# Nanobody variants against an arsenate reductase

Target, an arsenate reductase from Gammaproteobacteria: MSVEVYGINNCDTVKKARRWLEQQQIEYRFHDFRKDGLEKSQLDEWCEQLGWQNVINRRSTSWRELDDETKQALNEAKAKQLMLNKPTLIKRPILNDGEQILNGFNEKAWEQVLR

Starting nanobody (VHH): EVQLVESGGGLVQPGRSLTLSCAASGFIVEYIVMGWYRQAPGKQRELVAAINMYYIKYADSVKGRFTISRDNAKNSIYLQMNSLRPEDTALYYCARKRGISAPGGASYWGQGTQVTVSS

Backbone model:
Amino acid sequence: MSVEVYGINNCDTVKKARRWLEQQQIEYRFHDFRKDGLEKSQLDEWCEQLGWQNVINRRSTSWRELDDETKQALNEAKAKQLMLNKPTLIKRPILNDGEQILNGFNEKAWEQVLR
Amino acid sequence: EVQLVESGGGLVQPGRSLTLSCAASGFIVEYIVMGWYRQAPGKQRELVAAINMYYIKYADSVKGRFTISRDNAKNSIYLQMNSLRPEDTALYYCARKRGISAPGGASYWGQGTQVTVSS
């Protein structure tokens, strides 16, 4: 079983999730959106499994910087383009344990998936 | 061990309603992508509806008529099927969906419950 975690290294929620994984002695690989990049096929998969509306982070600074016309006209195709161009729009961390994909750190959900 | 047990199938007249239930054990349904699939004779199994913590999806053919739901206290999912049509006749399966998997991973399926819509 391969545990993959995606996010941005200095994000507080990502740090919390990684600390929890290490405390549980769970081996994992960390992928940083900014350092390691983001593949379109990977984003497509996340949007399919989670729903694009749950993948895009509407509480981020990057979201608040978008103009109102962009926000009003948003659809899946446009959201994916925005996230590829500005990965800080992606809600993080993303967990993939080879079977399930989760976004955000929820300890009960991560425990259930990774146990 | 993971176990999925469907119930609630039967013979019903067109236009009537039916509720399918799926009781799960060995995992907590709230945190897992669950789905209802169906397979009509001579056809491939198709997704009817899916639910997880974040969203619900429906096949176009059932949208507006079927409702998937989850009861976390009973660790169960349901399919409310309204305005049933003869083309809804199929064996209905509860499933624990997989994400993208390495070779050797598995989807968990129930044994199915038959729904027959006929006059």

The site on the target took in two helical stretches, Cys47 to Asn54 (broken at Gly51) and Lys108 to Val113. It also included the loop at Glu99 and Gln100, the strand from Ile101 to Asn103, and the loop residues Asn106 and Arg115. The starting nanobody had no reliable placement on the target.

Every structure and every verdict on binding here came from prediction, not measurement. Residues are numbered sequentially along each chain, without an antibody numbering scheme.

## Trial 1: Tyr54Trp

The predicted interface for Tyr54Trp, in the binder's CDR2, was likely worse than that of the starting design. Tryptophan brought a larger ring system and removed the tyrosine hydroxyl. Neither version settled into a dependable pose, so contacts could not explain the difference. Tyrosine was kept.

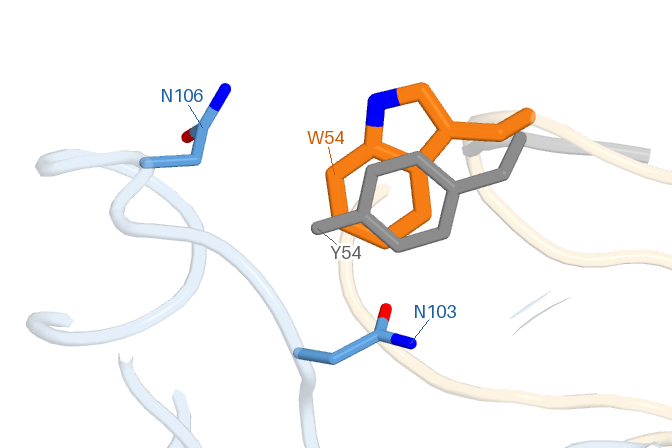
Tyr54Trp near target Asn103 and Asn106, with the old binder laid onto the new pose, the old side chain in gray, the new one in orange and target residues in blue. Dashes in these pictures mark polar contacts in a single prediction; the description keeps to bonds found in a majority of the models.

## Trial 2: Tyr54Leu

Tyr54Leu was flagged in the prediction as probably looser than the best design so far, still the starting sequence. Leucine kept this CDR2 position hydrophobic but gave up both the ring and its polar tip. The placement remained uncertain and offered no structural explanation, and the change was dropped.

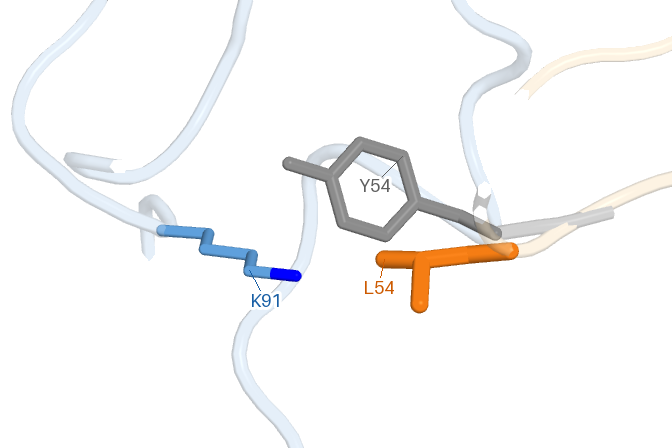
Tyr54Leu near target Lys91, with the old binder laid onto the new pose.

## Trial 3: Met53Asn

With Met53Asn, predicted affinity for the target was lowered relative to the best design so far. A long, flexible, hydrophobic side chain in CDR2 became a short polar amide. The loss of nonpolar surface may have mattered, but there was no trustworthy pose in which to check. Methionine stayed.

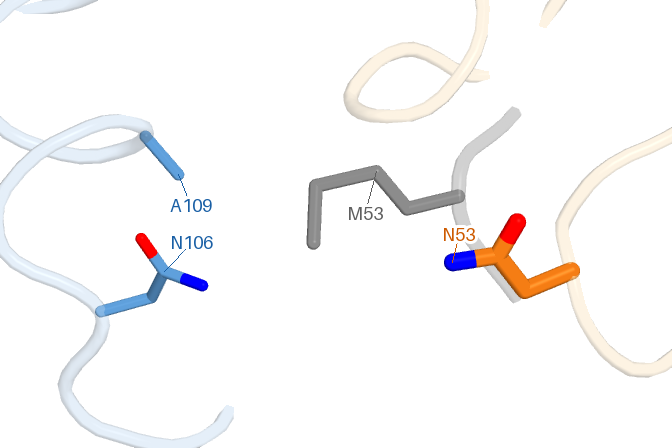
Met53Asn with target Asn106 and Ala109.

## Trial 4: Gly99Asp

The predicted interface for Gly99Asp, in CDR3, was likely about equal to that of the best design so far. Unlike the starting design, this variant took a definite pose, in which binder Asp99 hydrogen-bonded to target Gln49 and rested against it. A carboxylate is a natural partner for a glutamine amide, yet the pairing brought no clear overall gain. The change was not carried forward.

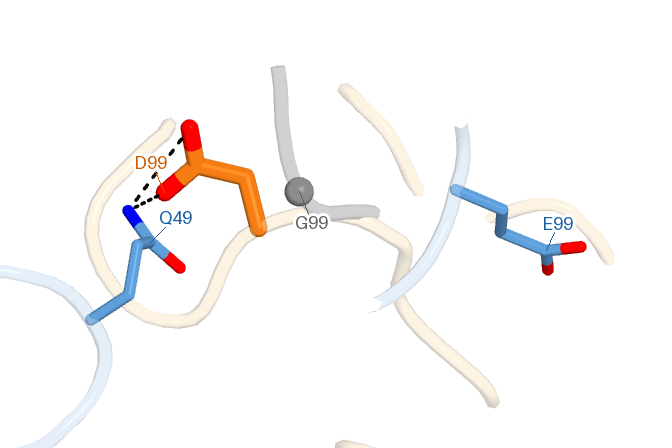
Gly99Asp with target Gln49 and Glu99.

## Trial 5: Asn52His

Asn52His was flagged as probably looser in modelled binding than the best design so far. The change put a bulkier imidazole ring in place of a small amide in CDR2. Both groups can form hydrogen bonds, though with different reach and geometry. With neither binder reliably placed, the cause remained open, and asparagine was retained.

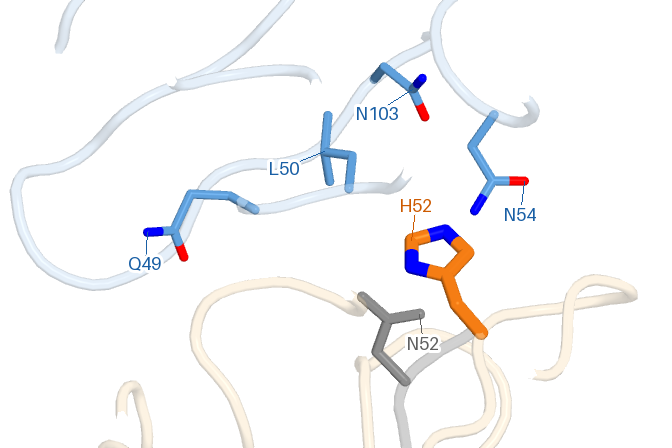
Asn52His with target Gln49, Leu50, Asn54 and Asn103.

## Trial 6: Pro103Arg

With Pro103Arg, in CDR3, predicted affinity was raised far above that of the best design so far. Where the proline version had lacked a clear placement, the new binder docked with its Arg103 in a salt bridge to target Glu48.

Arginine's long, positively charged side chain suits an acidic residue on a helix surface, and the pair may have anchored the loop. Removing proline also freed the backbone, an effect this trial could not separate from the new charge. Pro103Arg was carried forward.

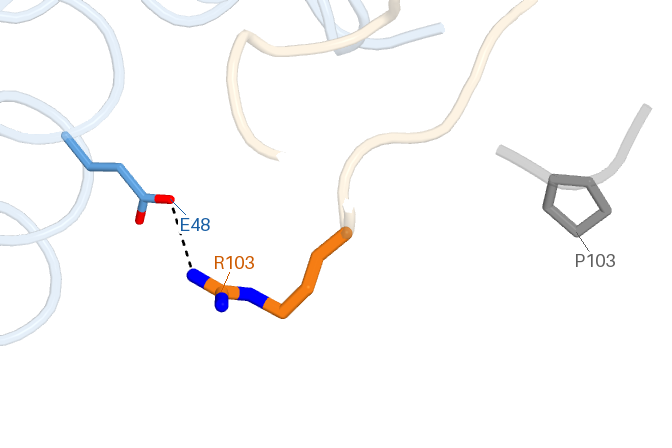
Pro103Arg with target Glu48, the old binder laid onto the new pose.

## Trial 7: Tyr54Phe

The predicted interface for Tyr54Phe was likely far worse than that of the best design so far, which now carried Arg103. In that design, binder Tyr54 lay against target Leu50, Asn54, Leu102 and Asn103 and hydrogen-bonded to the Asn103 backbone. With phenylalanine, the binder no longer had a dependable pose.

The two side chains differ only by a hydroxyl. This suggested that the ring alone was insufficient, and that its polar tip fastened CDR2 to the target strand. Tyrosine stayed.

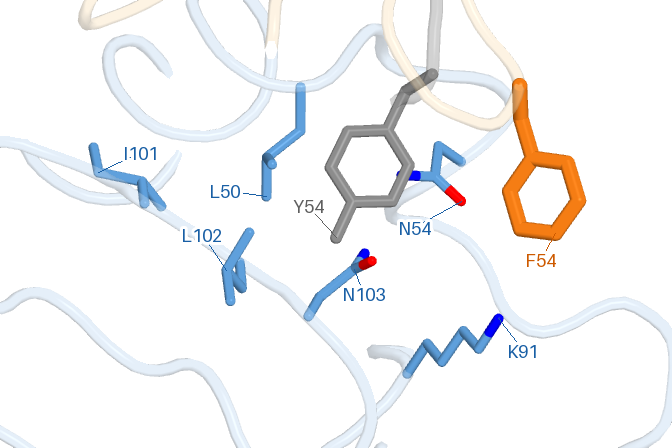
Tyr54Phe with target Leu50, Asn54, Lys91 and Ile101 to Asn103.

## Trial 8: Tyr54Ile

Tyr54Ile was flagged in the prediction as probably far looser than the best design so far. The defined pose was lost again. Isoleucine is hydrophobic enough for target Leu50 and Leu102, but it is shorter than tyrosine and branches close to the backbone. It presumably could neither fill the same space nor replace the hydrogen bond to target Asn103. The change was discarded.

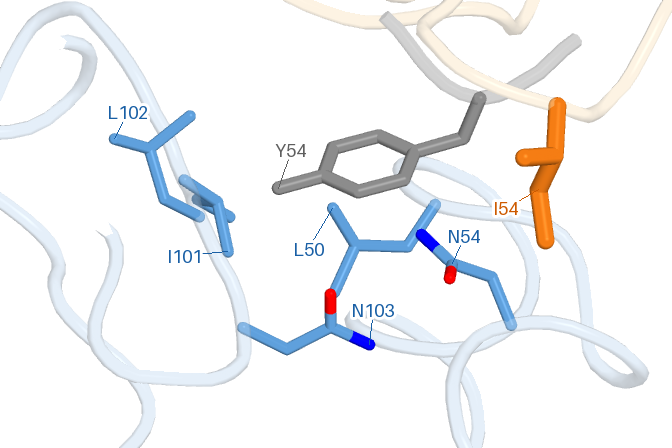
Tyr54Ile with target Leu50, Asn54 and Ile101 to Asn103.

## Trial 9: Tyr55Gln

With Tyr55Gln, in CDR2, predicted affinity was raised relative to the best design so far. Binder Tyr55 had hydrogen-bonded to the backbone of target Glu48 and leaned on Gln49, Leu50 and Gly51. Glutamine gave up that packing and bonded to the backbones of both Glu48 and Gln49.

Backbone carbonyls near the end of a helix often lack partners, so a slim amide may have suited this spot better than a ring. The gain came even though binder Ile32 lost contact with target Gln112, and binder Met53 with target Ala109. The best design so far became Tyr55Gln/Pro103Arg.

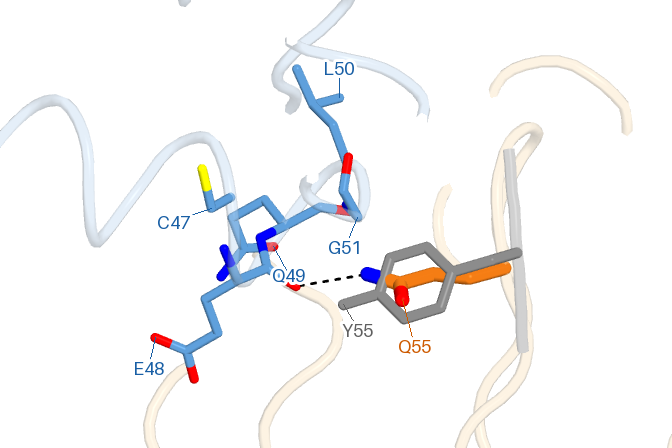
Tyr55Gln beside the target stretch from Cys47 to Gly51.

## Trial 10: Arg98Val

The predicted interface for Arg98Val, in CDR3, was likely worse than that of the best design so far. Binder Arg98 had rested against target Glu99, whereas valine found no lasting partner. The salt bridge from binder Arg96 to that glutamate also disappeared, as did the backbone hydrogen bond from binder Lys97 to target Gln100.

In CDR1, Ile28 and Tyr31 gained backbone hydrogen bonds to target Gln112 and Gln100 respectively, and Ile32 moved from target Gln100 to Val113. These gains apparently did not make up for removing a long, basic side chain beside the acidic loop. Arginine was kept.

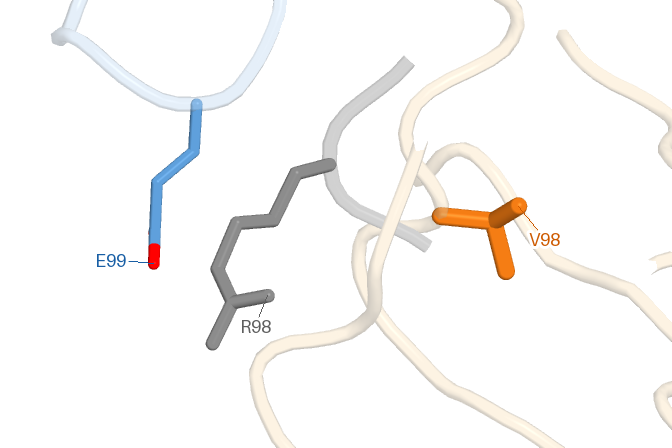
Arg98Val with target Glu99.

## Trial 11: Lys97Tyr

Lys97Tyr, in CDR3, was flagged as probably far looser in modelled binding than the best design so far. The position kept its backbone hydrogen bond to target Gln100, and binder Lys57 gained a bond to the backbone of target Glu48, so the contacts did not explain the drop. Lost positive charge or a bulky ring disturbing the loop were possible causes. Lysine stayed.

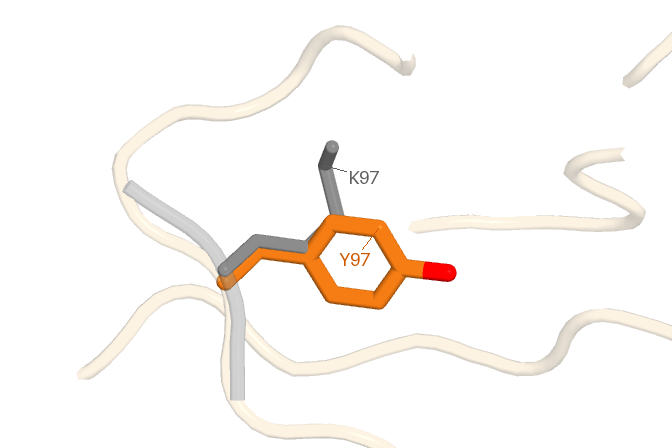
Lys97Tyr, with no target residue close enough to be drawn.

## Trial 12: Tyr54Val

With Tyr54Val, predicted affinity was lowered relative to the best design so far. Valine still touched target Leu50 and Asn54, but it lost the tyrosine's contact with target Leu102 and its hydrogen bond to the Asn103 backbone. Binder Gln55 picked up packing against target Leu50. The small side chain seemed to serve the helical side of the site without reaching the strand, and the change was dropped.

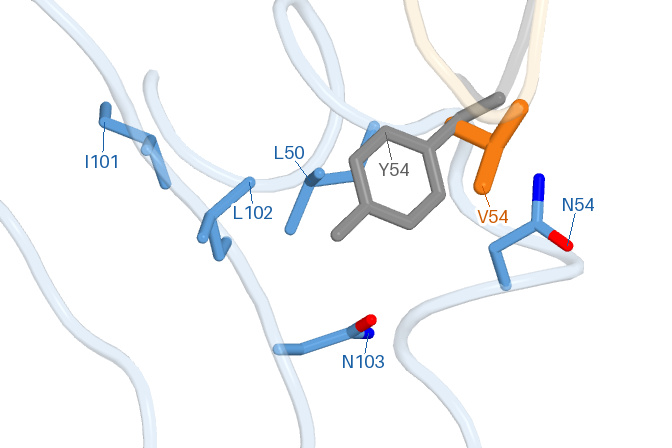
Tyr54Val with target Leu50, Asn54 and Ile101 to Asn103.

## Trial 13: Ile100Lys

The predicted interface for Ile100Lys, in CDR3, was likely worse than that of the best design so far. Binder Ile100 had sat against target Gln49 and hydrogen-bonded to it through its own backbone. Lysine did neither and only grazed target Gly98 and Glu99.

Binder Lys97 and Ser107 also lost their hydrogen bonds to target Gln100 and Glu99 respectively, while CDR1 shifted its contacts as it had with Arg98Val. A flexible, charged side chain may have drawn CDR3 away from its seat on Gln49. Isoleucine was retained.

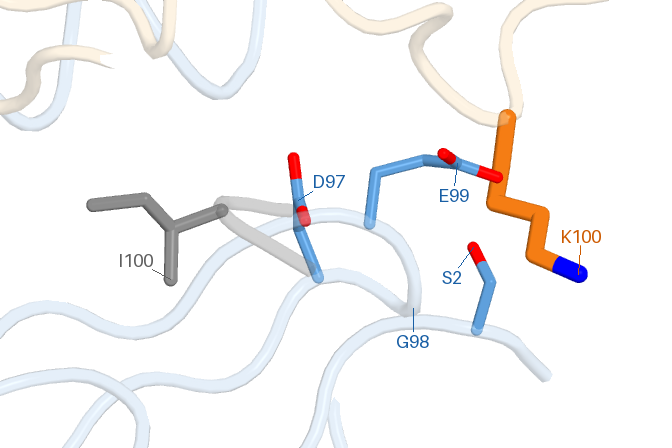
Ile100Lys with target Ser2, Asp97, Gly98 and Glu99, the old binder laid onto the new pose.

## Trial 14: Val33Gln

Val33Gln, in CDR1, was flagged in the prediction as probably tighter than the best design so far. Valine had offered only a backbone hydrogen bond to target Gln100. Glutamine kept it, packed against Gln100 and added a bond to the backbone of target Glu99, plausibly because its longer, polar side chain could reach that loop.

The backbones of binder Gly26, Ile28 and Tyr31 gained hydrogen bonds to target Arg115, Gln112 and Gln100 respectively. In exchange, binder Ile32 and Lys97 lost their contacts with target Gln100, and binder Arg96 its salt bridge to target Glu99. Part of the interface thus appeared to pass from CDR3 to CDR1. Val33Gln was carried forward.

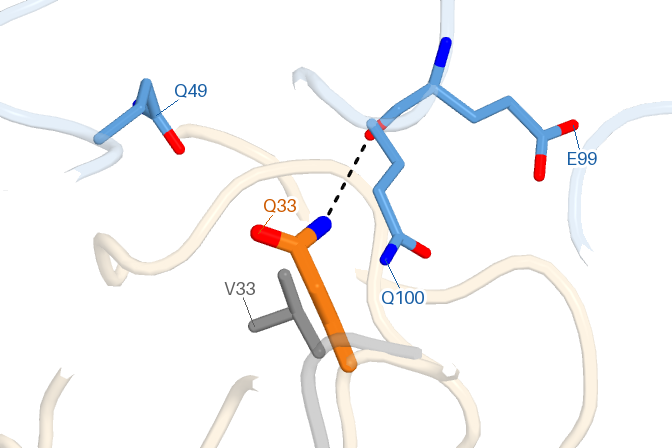
Val33Gln with target Gln49, Glu99 and Gln100.

## Trial 15: Gly99His

With Gly99His, in CDR3, predicted affinity was lowered relative to the best design so far. Binder Gly99 had formed a backbone-to-backbone hydrogen bond with target Glu99. Histidine instead bonded to target Glu45 and Gln49 and lay against Gln49.

Hydrogen bonds were also lost from binder Gln33 to target Glu99, binder Tyr54 to the target Asn103 side chain, and binder Ile100 to target Gln49. Making room for the ring probably cost more across the interface than it gained locally. Glycine stayed.

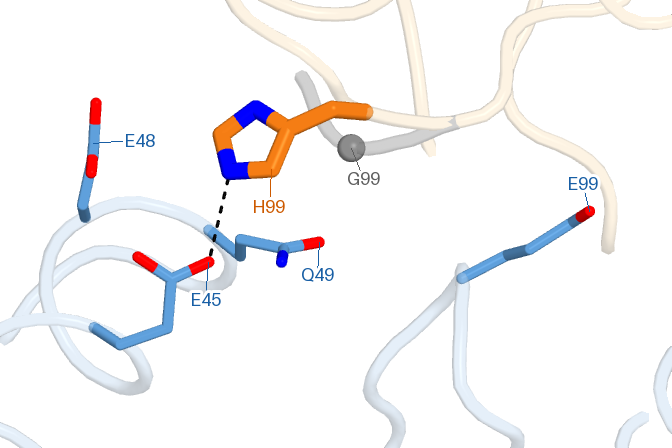
Gly99His with target Glu45, Glu48, Gln49 and Glu99.

## Trial 16: Ile100Tyr

The predicted interface for Ile100Tyr was likely worse than that of the best design so far. Tyrosine preserved the packing against target Gln49 but not the backbone hydrogen bond to it. Binder Lys57 gained a salt bridge and a hydrogen bond with target Glu48, while binder Gly26 lost its bond to target Arg115, and binder Tyr54 its bond to the target Asn103 side chain. As with lysine, the longer residue may have unseated the CDR3 backbone. The change was not kept.

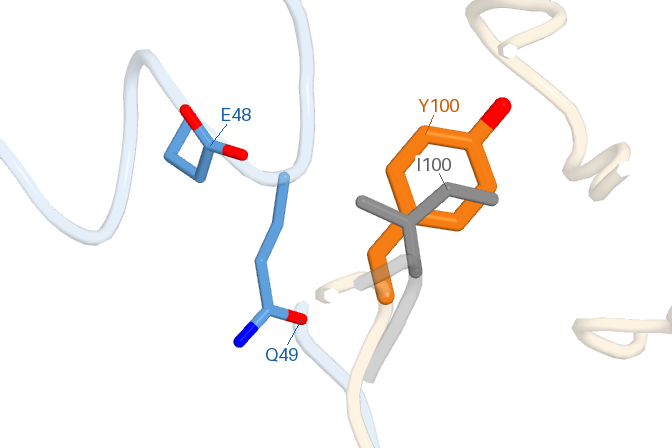
Ile100Tyr with target Glu48 and Gln49.

## The resulting design

The best design overall was Val33Gln/Tyr55Gln/Pro103Arg. It had a confidently modelled interface and was predicted to bind far better than the start.

Final sequence: EVQLVESGGGLVQPGRSLTLSCAASGFIVEYIQMGWYRQAPGKQRELVAAINMYQIKYADSVKGRFTISRDNAKNSIYLQMNSLRPEDTALYYCARKRGISARGGASYWGQGTQVTVSS

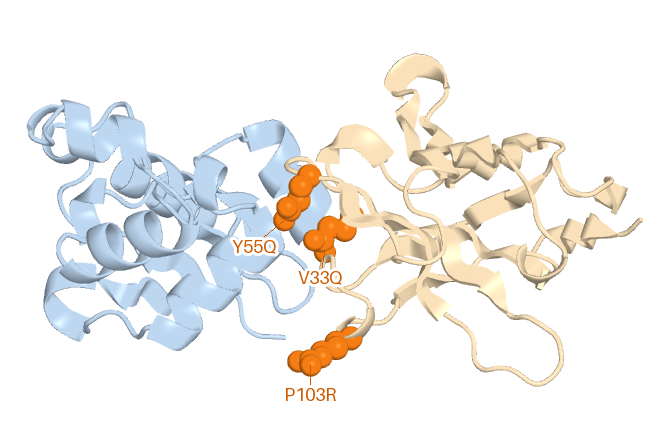
The whole final complex, with the target in pale blue, the binder in pale orange and the side chains that differ from the start as orange spheres.

## What this target wants from a binder

In CDR2, the predictions favored tyrosine at binder position 54, packed against target Leu50, Asn54 and Leu102 and hydrogen-bonded to Asn103. Around it they favored amides at binder positions 52 and 55, facing the target backbone at Glu48 and Gln49, and methionine at 53, against target Ala109.

In CDR3, they favored arginine at 103 to pair with target Glu48, isoleucine at 100 against target Gln49, and basic residues at 97 and 98. Glycine at 99 bonded to the target backbone, although aspartate there was about neutral in the starting design. In CDR1, they favored glutamine at 33 for the target's Glu99 and Gln100 loop. Binder Ile28, Tyr31 and Ile32 covered the target helix from Lys108 to Val113 but were never varied.

The predictions disfavored replacing binder Tyr54 with other aromatic or aliphatic residues, removing the positive charges at 97 or 98, and putting histidine at 52 or 99 or a longer side chain at 100. Several such variants made new contacts and still ranked lower, so an added bond had to be weighed against what the rest of the interface gave up.